# Fitting a minibinder to a nucleotidyltransferase surface

The binder covers a patch on a nucleotidyltransferase from Actinomycetes made up of a helix, the acidic loop leading into it, and a neighboring strand with the loop at its end. The binder is a helical protein of 89 residues that meets this surface mainly through its first two helices.

Target sequence: MNSQIKTIKQIAKEHKVLGHAMSFGDWVIATNRIWNDERAAYDHFATLYKRTDTDHAVHMTDSEEAFLDEGHATAWAIGMAATYDDDQASR

Starting binder: RTLEEWTEESIEYLRRGLRYFQSKASAGEVDEDELPAAEVLIDAIASIIADARREGDDDEMRELIEELRELRDELLALRDEMEEILEEQ

The two are predicted to dock like this:
Amino acid sequence: MNSQIKTIKQIAKEHKVLGHAMSFGDWVIATNRIWNDERAAYDHFATLYKRTDTDHAVHMTDSEEAFLDEGHATAWAIGMAATYDDDQASR
Amino acid sequence: RTLEEWTEESIEYLRRGLRYFQSKASAGEVDEDELPAAEVLIDAIASIIADARREGDDDEMRELIEELRELRDELLALRDEMEEILEEQ
Repeated sequence: MNSQIKTIKQIAKEHKVLGHAMSFGDWVIATNRIWNDERAAYDHFATLYKRTDTDHAVHMTDSEEAFLDEGHATAWAIGMAATYDDDQASR
Repeated sequence: RTLEEWTEESIEYLRRGLRYFQSKASAGEVDEDELPAAEVLIDAIASIIADARREGDDDEMRELIEELRELRDELLALRDEMEEILEEQ
């Protein structure tokens, strides 16, 4: 699996129009939305990045399911970040 | 997947996030960007409650909304605690 390192500024720019990005400890959490004609509503998604240094982060995972709104997507991303921290700490 | 199932799953993820903030506060390891993160999570809870109220109105959904309110209240209190920790540094 290929991981692409991005700058924090690049991540923020990519998500600015259709979502948002924020720092969360060693993580960057980002959301996105895509219009779904069948539901007449937005599908919401989240992406989780792990910081490698002050200015860079590497992609870790994307949500595979669409969420009902940005709140659900955000909750997922924070919960996954906490899950990854637990796996690293208590393995 | 029903709205109730979506809401229950989100509650589980929100509880994990709350435990993360609790751990940071207990260890005194709070930094400045964790306050904005807590605020985003508080806003996420408000959005989930709004969705639940628009699409559900049965007793099960009302119980889930109460759980979400409790989580929001806990996170608000924790945010205040984290602010105090940062001021002490």

Every structure and binding outcome here is a computer prediction, with nothing measured. Each candidate makes one or more swaps in the current lead, the best design so far, and is compared with it.

## The acidic loop and the helix face

Candidate 1. What happens on changing the binder's arginine 1 to tyrosine?

Result: Predicted affinity falls. Arg1 forms a salt bridge with target Glu65, which neutral tyrosine cannot replace. That loss may be the cause, but the candidate cannot be placed reliably on the target.

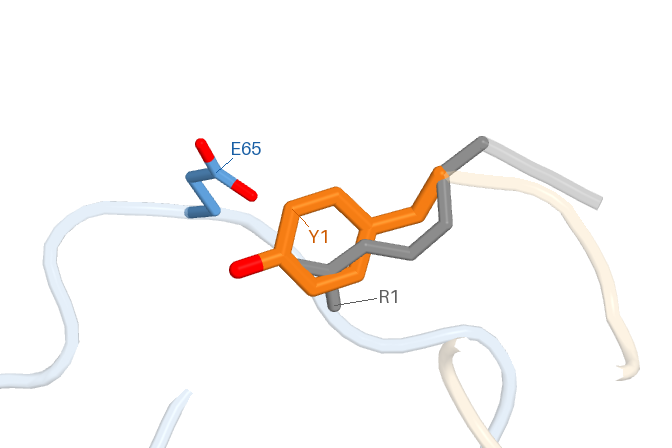
Arginine 1 to tyrosine near target Glu65, with the old side chain gray, the new one orange and target residues blue. These views use one predicted model apiece and draw its polar contacts as dashes; the description keeps to bonds found in a majority of the models.

Candidate 2. Does removing a hydroxyl, by changing tyrosine 13 to phenylalanine, matter?

Result: The swap is predicted to be harmless, and the starting design remains the lead. Both rings lie against target Ala75, Trp76 and Gly79, and phenylalanine also reaches Met80. The hydroxyl appears dispensable.

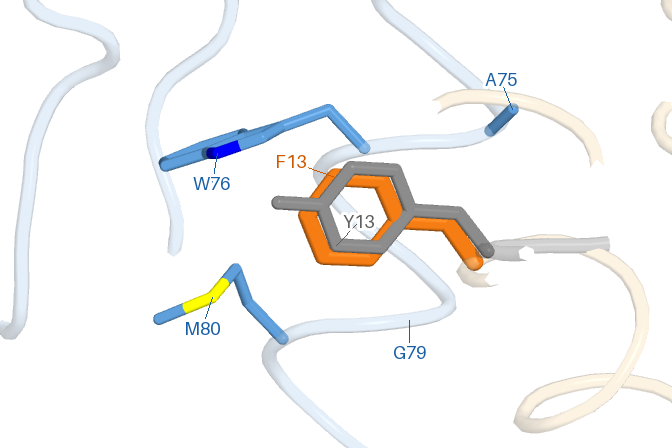
Tyrosine 13 to phenylalanine beside target Ala75, Trp76, Gly79 and Met80.

Candidate 3. How does valine 40 to alanine fare alongside alanine 44 to arginine?

Result: The pair is computed to be strongly unfavorable, with no dependable bound structure. In the lead, Val40 touches target Met22, and Ala44 sits against target Gly71 and Thr74. Arginine may crowd that close approach while alanine gives up hydrophobic contact, but the effects cannot be separated.

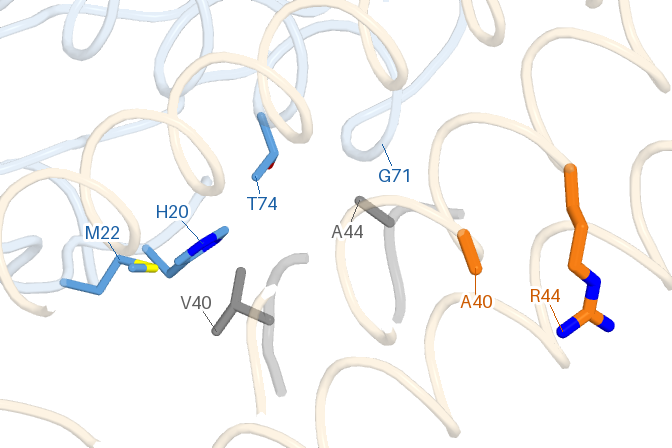
Valine 40 to alanine and alanine 44 to arginine, overlaid on the earlier pose near target His20, Met22, Gly71 and Thr74.

Candidate 4. What does leucine 3 to proline do at the start of the binder's first helix?

Result: Predicted affinity rises, and Pro3 is carried forward. Leu3 only grazes target Leu68, and proline makes no lasting contact. Elsewhere, binder Arg54 gains a salt bridge with target Asp69. Proline often suits a helix's first turn and may subtly adjust how the binder sits.

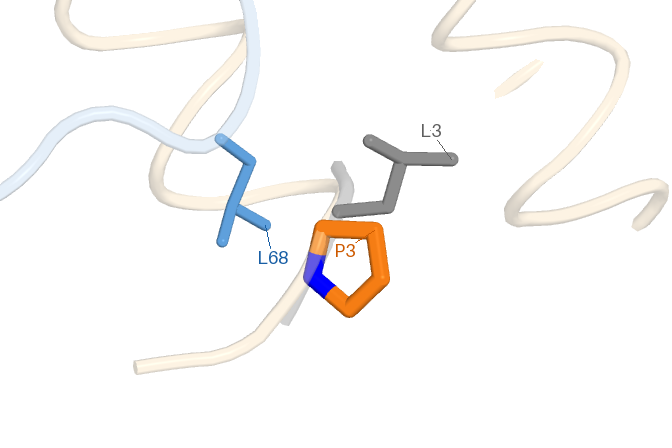
Leucine 3 to proline near target Leu68.

Candidate 5. What follows from changing serine 10 to aspartate?

Result: The swap is predicted to weaken binding greatly. Ser10 hydrogen-bonds to target His72, whereas the candidate has no reliable placement. Aspartate is larger and costly to strip of water, so this site probably prefers a small, neutral partner.

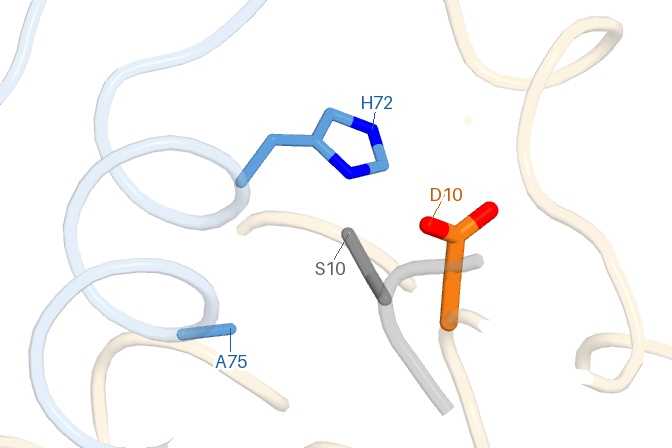
Serine 10 to aspartate, overlaid on the earlier pose near target His72 and Ala75.

Candidate 6. How does the lead respond to tyrosine 13 to valine?

Result: Predicted affinity falls sharply. The ring covering target Ala75, Trp76 and Gly79 is gone, and the bound arrangement becomes uncertain. Valine branches next to the backbone, which may suit neither the binder's helix nor this surface.

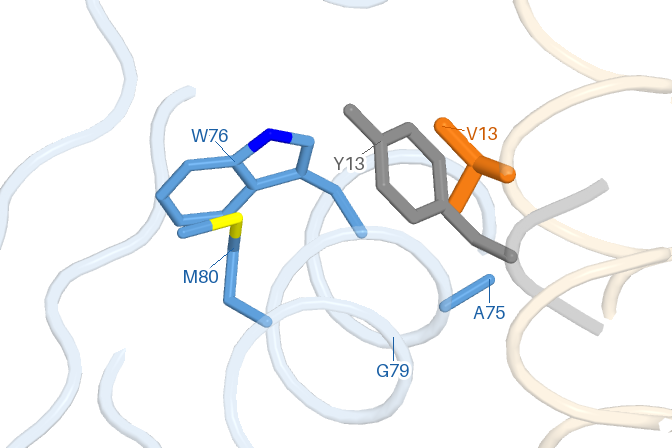
Tyrosine 13 to valine beside target Ala75, Trp76, Gly79 and Met80.

Candidate 7. What does serine 47 to proline do in the binder's second helix?

Result: It is predicted to be very harmful. Serine's hydrogen bond to target Asp69 gives way to a glancing touch, and binder Asp51 and Arg54 lose their packing and salt bridge with that residue. New contacts from binder Tyr20 to target Ala82 and Asp85 do not compensate. Lacking a backbone hydrogen-bond donor, proline probably distorts the middle of this helix.

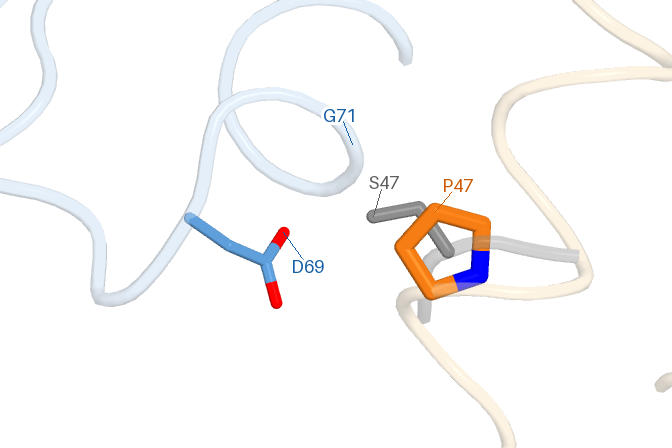
Serine 47 to proline near target Asp69 and Gly71.

## The strand edge and the neighboring helix

Candidate 8. What comes of combining tyrosine 20 to leucine with aspartate 33 to lysine?

Result: The pair is predicted to strengthen binding, and both swaps join the current lead. Asp33 only brushes the target, while Lys33 rests on target Gly25 and forms a salt bridge with Asp26. Position 20 leaves target Phe24 and skims Asp85, as binder Phe21 and Leu41 take up contact with Phe24. Binder Asp51 gains a hydrogen bond to target His72, and binder Ala44 loses touch with target Gly71. The new charge pair is a plausible cause, but neither swap is tested alone.

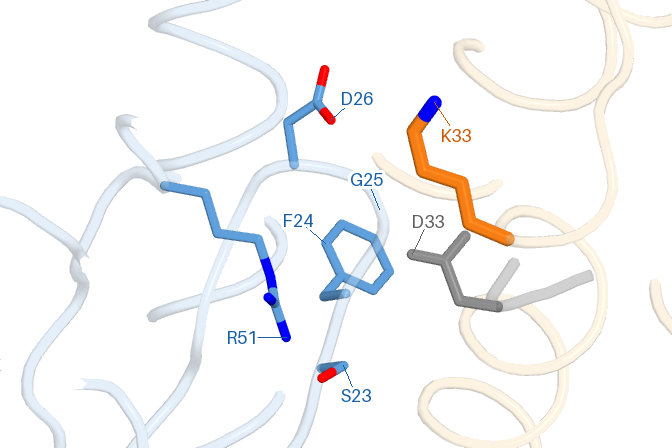
Aspartate 33 to lysine near target Ser23, Phe24, Gly25, Asp26 and Arg51.

Candidate 9. What about tyrosine 13 to serine with serine 47 to aspartate?

Result: The combination is computed to be unfavorable. Tyr13 now spans target Ala75, Trp76, Gly79 and Met80, of which serine keeps only Ala75. Asp47 gives up the hydrogen bond to target Asp69, touches Gly71 and approaches Glu70, where like charges may repel.

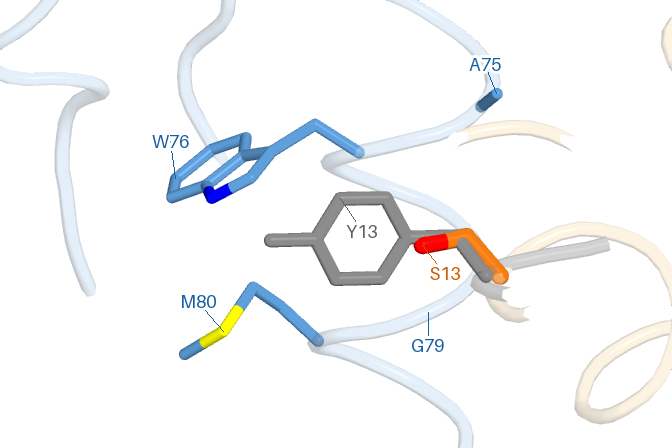
Tyrosine 13 to serine, one of the paired swaps, beside target Ala75, Trp76, Gly79 and Met80.

Candidate 10. How do arginine 16 to threonine and alanine 37 to valine fare together?

Result: They are predicted to weaken binding. Position 16 trades a hydrogen bond with target Thr83 for contact with Ala82, which binder Leu20 also reaches. Position 37 stays against target Phe24. Both new residues favor helices less than the old ones, a possible cost, but the contacts single out neither.

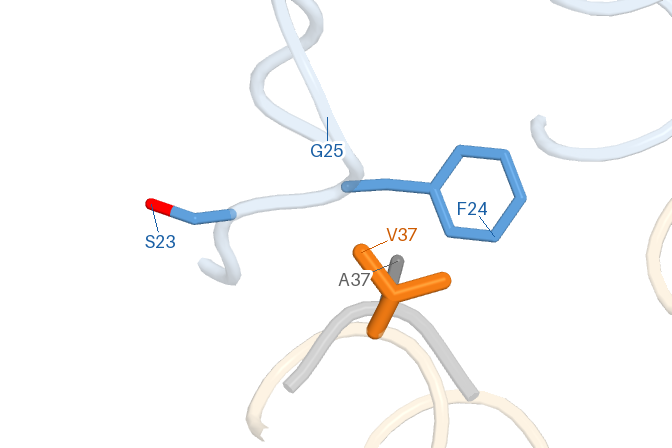
Alanine 37 to valine near target Ser23, Phe24 and Gly25.

Candidate 11. What happens with threonine 7 to valine plus leucine 14 to tyrosine?

Result: Predicted affinity falls steeply, and no trustworthy complex emerges. In the lead, Thr7 hardly reaches target His72, while Leu14 sits on target Ala75. Tyrosine may be too bulky there, although valine could also contribute.

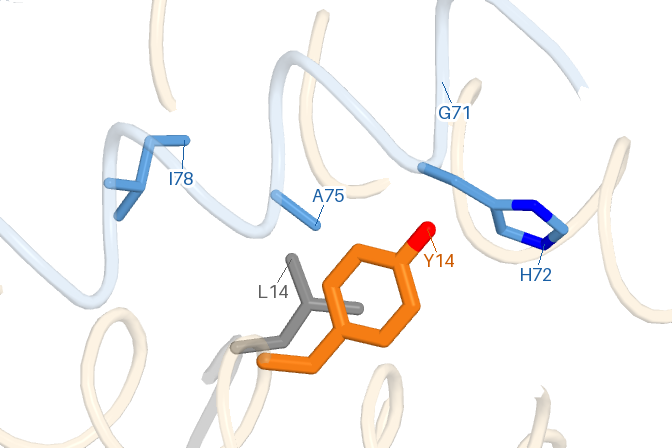
Leucine 14 to tyrosine near target Gly71, His72, Ala75 and Ile78.

Candidate 12. What does tyrosine 13 to serine do alone?

Result: The swap is computed to be neutral and is not kept. Serine again holds only target Ala75, but binder Arg16 gains a hydrogen bond to the backbone of target Gly79 and packing with Ala82 and Thr83, perhaps compensating. This points to Asp47 as the liability in candidate 9. It also suggests that ring loss alone does not explain candidate 6, though that used an earlier lead.

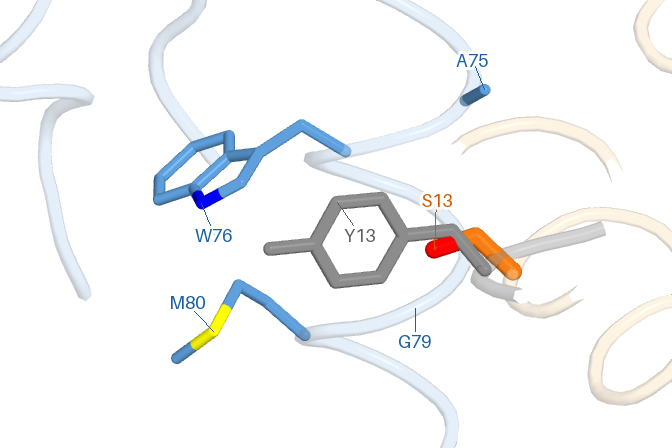
Tyrosine 13 to serine alone, beside target Ala75, Trp76, Gly79 and Met80.

## Around the target helix and the rim

Candidate 13. Does glutamate 84 to alanine, in the binder's third helix, make a difference?

Result: Predicted affinity is essentially unchanged, and the lead stands. Neither side chain makes a sustained contact with the target.

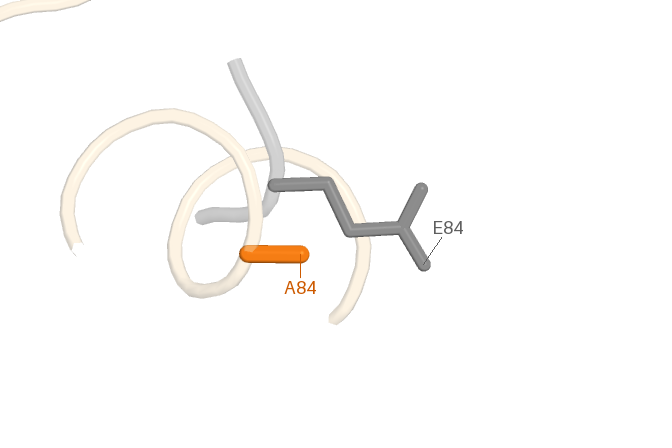
Glutamate 84 to alanine, with no target residue near enough to draw.

Candidate 14. What follows from tyrosine 13 to alanine with isoleucine 48 to valine?

Result: The pair is predicted to be harmful. Ala13 only skims the helix face that tyrosine covers, while Val48 keeps isoleucine's contacts with target Gly71 and His72. Shrinking both may loosen the fit, but serine's tolerance at position 13 cautions against blaming the missing ring alone.

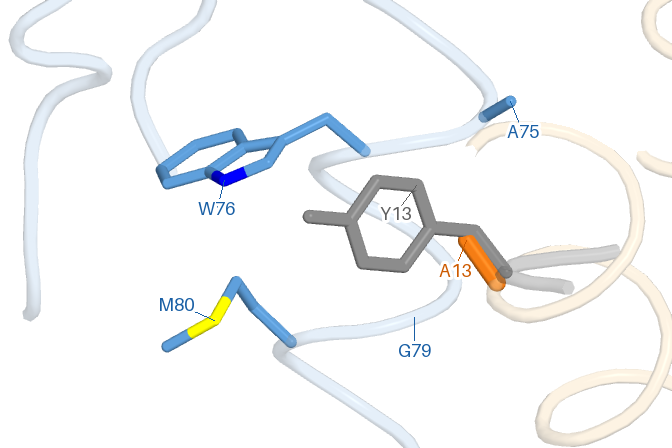
Tyrosine 13 to alanine beside target Ala75, Trp76, Gly79 and Met80.

Candidate 15. How does aspartate 51 to tyrosine compare with the current lead?

Result: Predicted binding stays about level, so aspartate remains. Tyrosine removes a negative charge near target Asp69 and lies against Asp69 and His72. However, the hydrogen bond to His72 goes, as does binder Leu41's contact with target Phe24. Gains and losses may cancel.

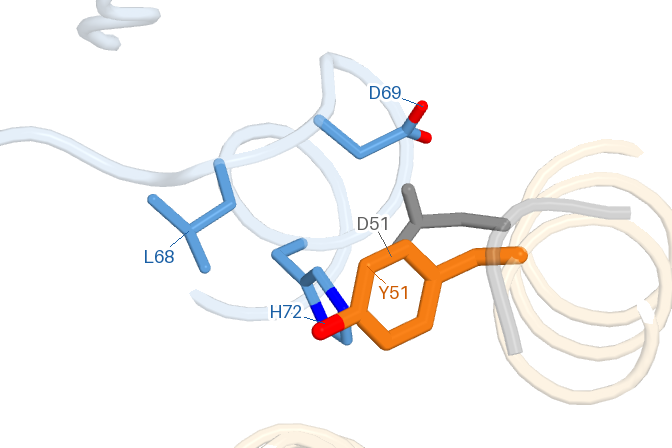
Aspartate 51 to tyrosine near target Leu68, Asp69 and His72.

Candidate 16. What if arginine 1 to lysine accompanies serine 10 to aspartate?

Result: This is computed to be highly unfavorable. Without a reliable placement, neither the salt bridge to target Glu65 nor the hydrogen bond to target His72 can be confirmed. Lysine preserves the charge, and candidate 5 makes Asp10 the likelier cause.

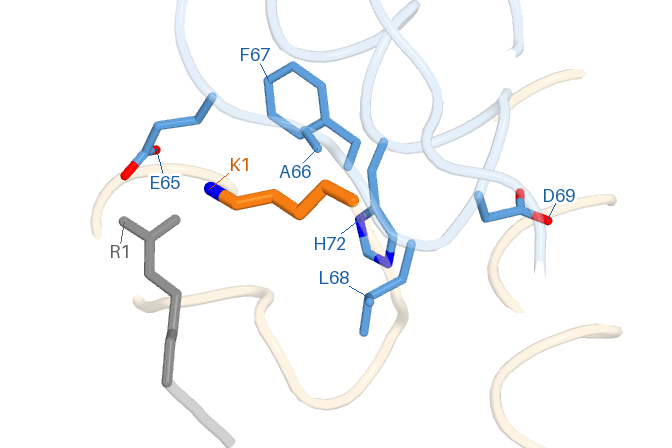
Arginine 1 to lysine, overlaid on the earlier pose near target Glu65 through Asp69 and His72.

Candidate 17. What is the effect of arginine 16 to asparagine?

Result: It is predicted to be harmless, but is not adopted. Asparagine loses the hydrogen bond to target Thr83 and just grazes Ala82. That bond seems expendable, so its loss probably does not explain candidate 10.

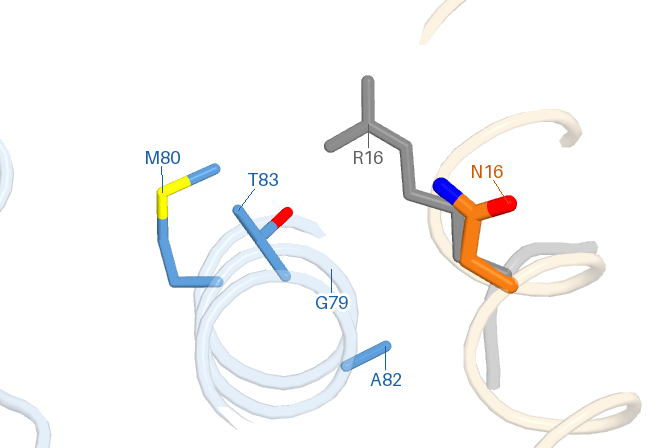
Arginine 16 to asparagine near target Gly79, Met80, Ala82 and Thr83.

Candidate 18. What happens on changing tryptophan 6 to serine?

Result: The swap is computed to be favorable and is carried forward. Trp6 leans on target Phe67, whereas serine makes only faint contact with target His72. The contacts do not explain the gain, though the large ring may sit awkwardly against the loop.

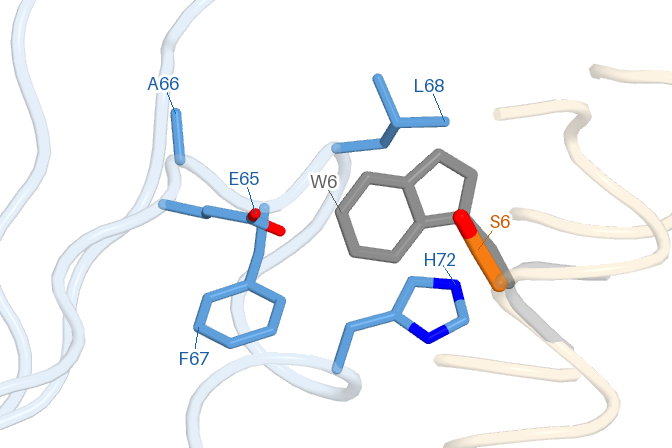
Tryptophan 6 to serine near target Glu65, Ala66, Phe67, Leu68 and His72.

## The whole interface

Candidate 18 is the best design overall, with predicted binding far stronger than at the start. It carries leucine 3 to proline, tryptophan 6 to serine, tyrosine 20 to leucine and aspartate 33 to lysine.

Final binder: RTPEESTEESIEYLRRGLRLFQSKASAGEVDEKELPAAEVLIDAIASIIADARREGDDDEMRELIEELRELRDELLALRDEMEEILEEQ

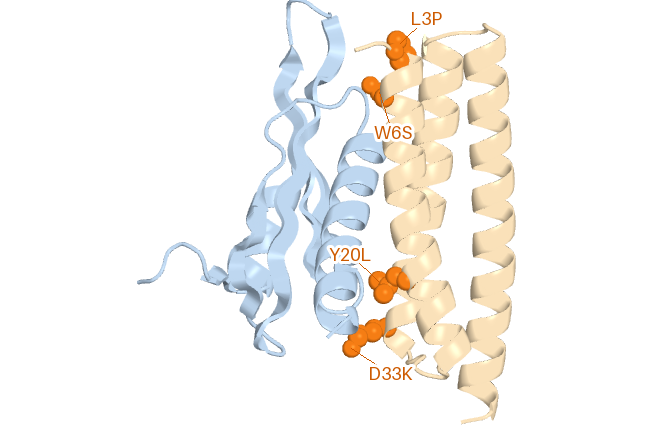
The final complex, with the target pale blue, the binder pale orange and side chains that differ from the start as orange spheres.

Along the target helix, the predictions favor a small, neutral Ser10 facing target His72, with the binder's nonpolar Leu14, Ala44 and Ile48 packed nearby. Tyr13 covers this helix broadly, although phenylalanine or serine serves about as well. At the strand, binder Phe21, Ala37, Val40 and Leu41 make a hydrophobic setting for target Phe24.

At the acidic loops, the favored design pairs binder Lys33 with target Asp26, and binder Ser47 and Arg54 with target Asp69. The predictions also prefer arginine to tyrosine at binder position 1, proline to leucine at 3, and serine to tryptophan at 6, while allowing some freedom at 16, 51 and 84. They disfavor aspartate at 10, valine at 13, and proline or probably aspartate at 47. Bulky residues at 14 and 44 also look risky, though that evidence comes only from paired swaps.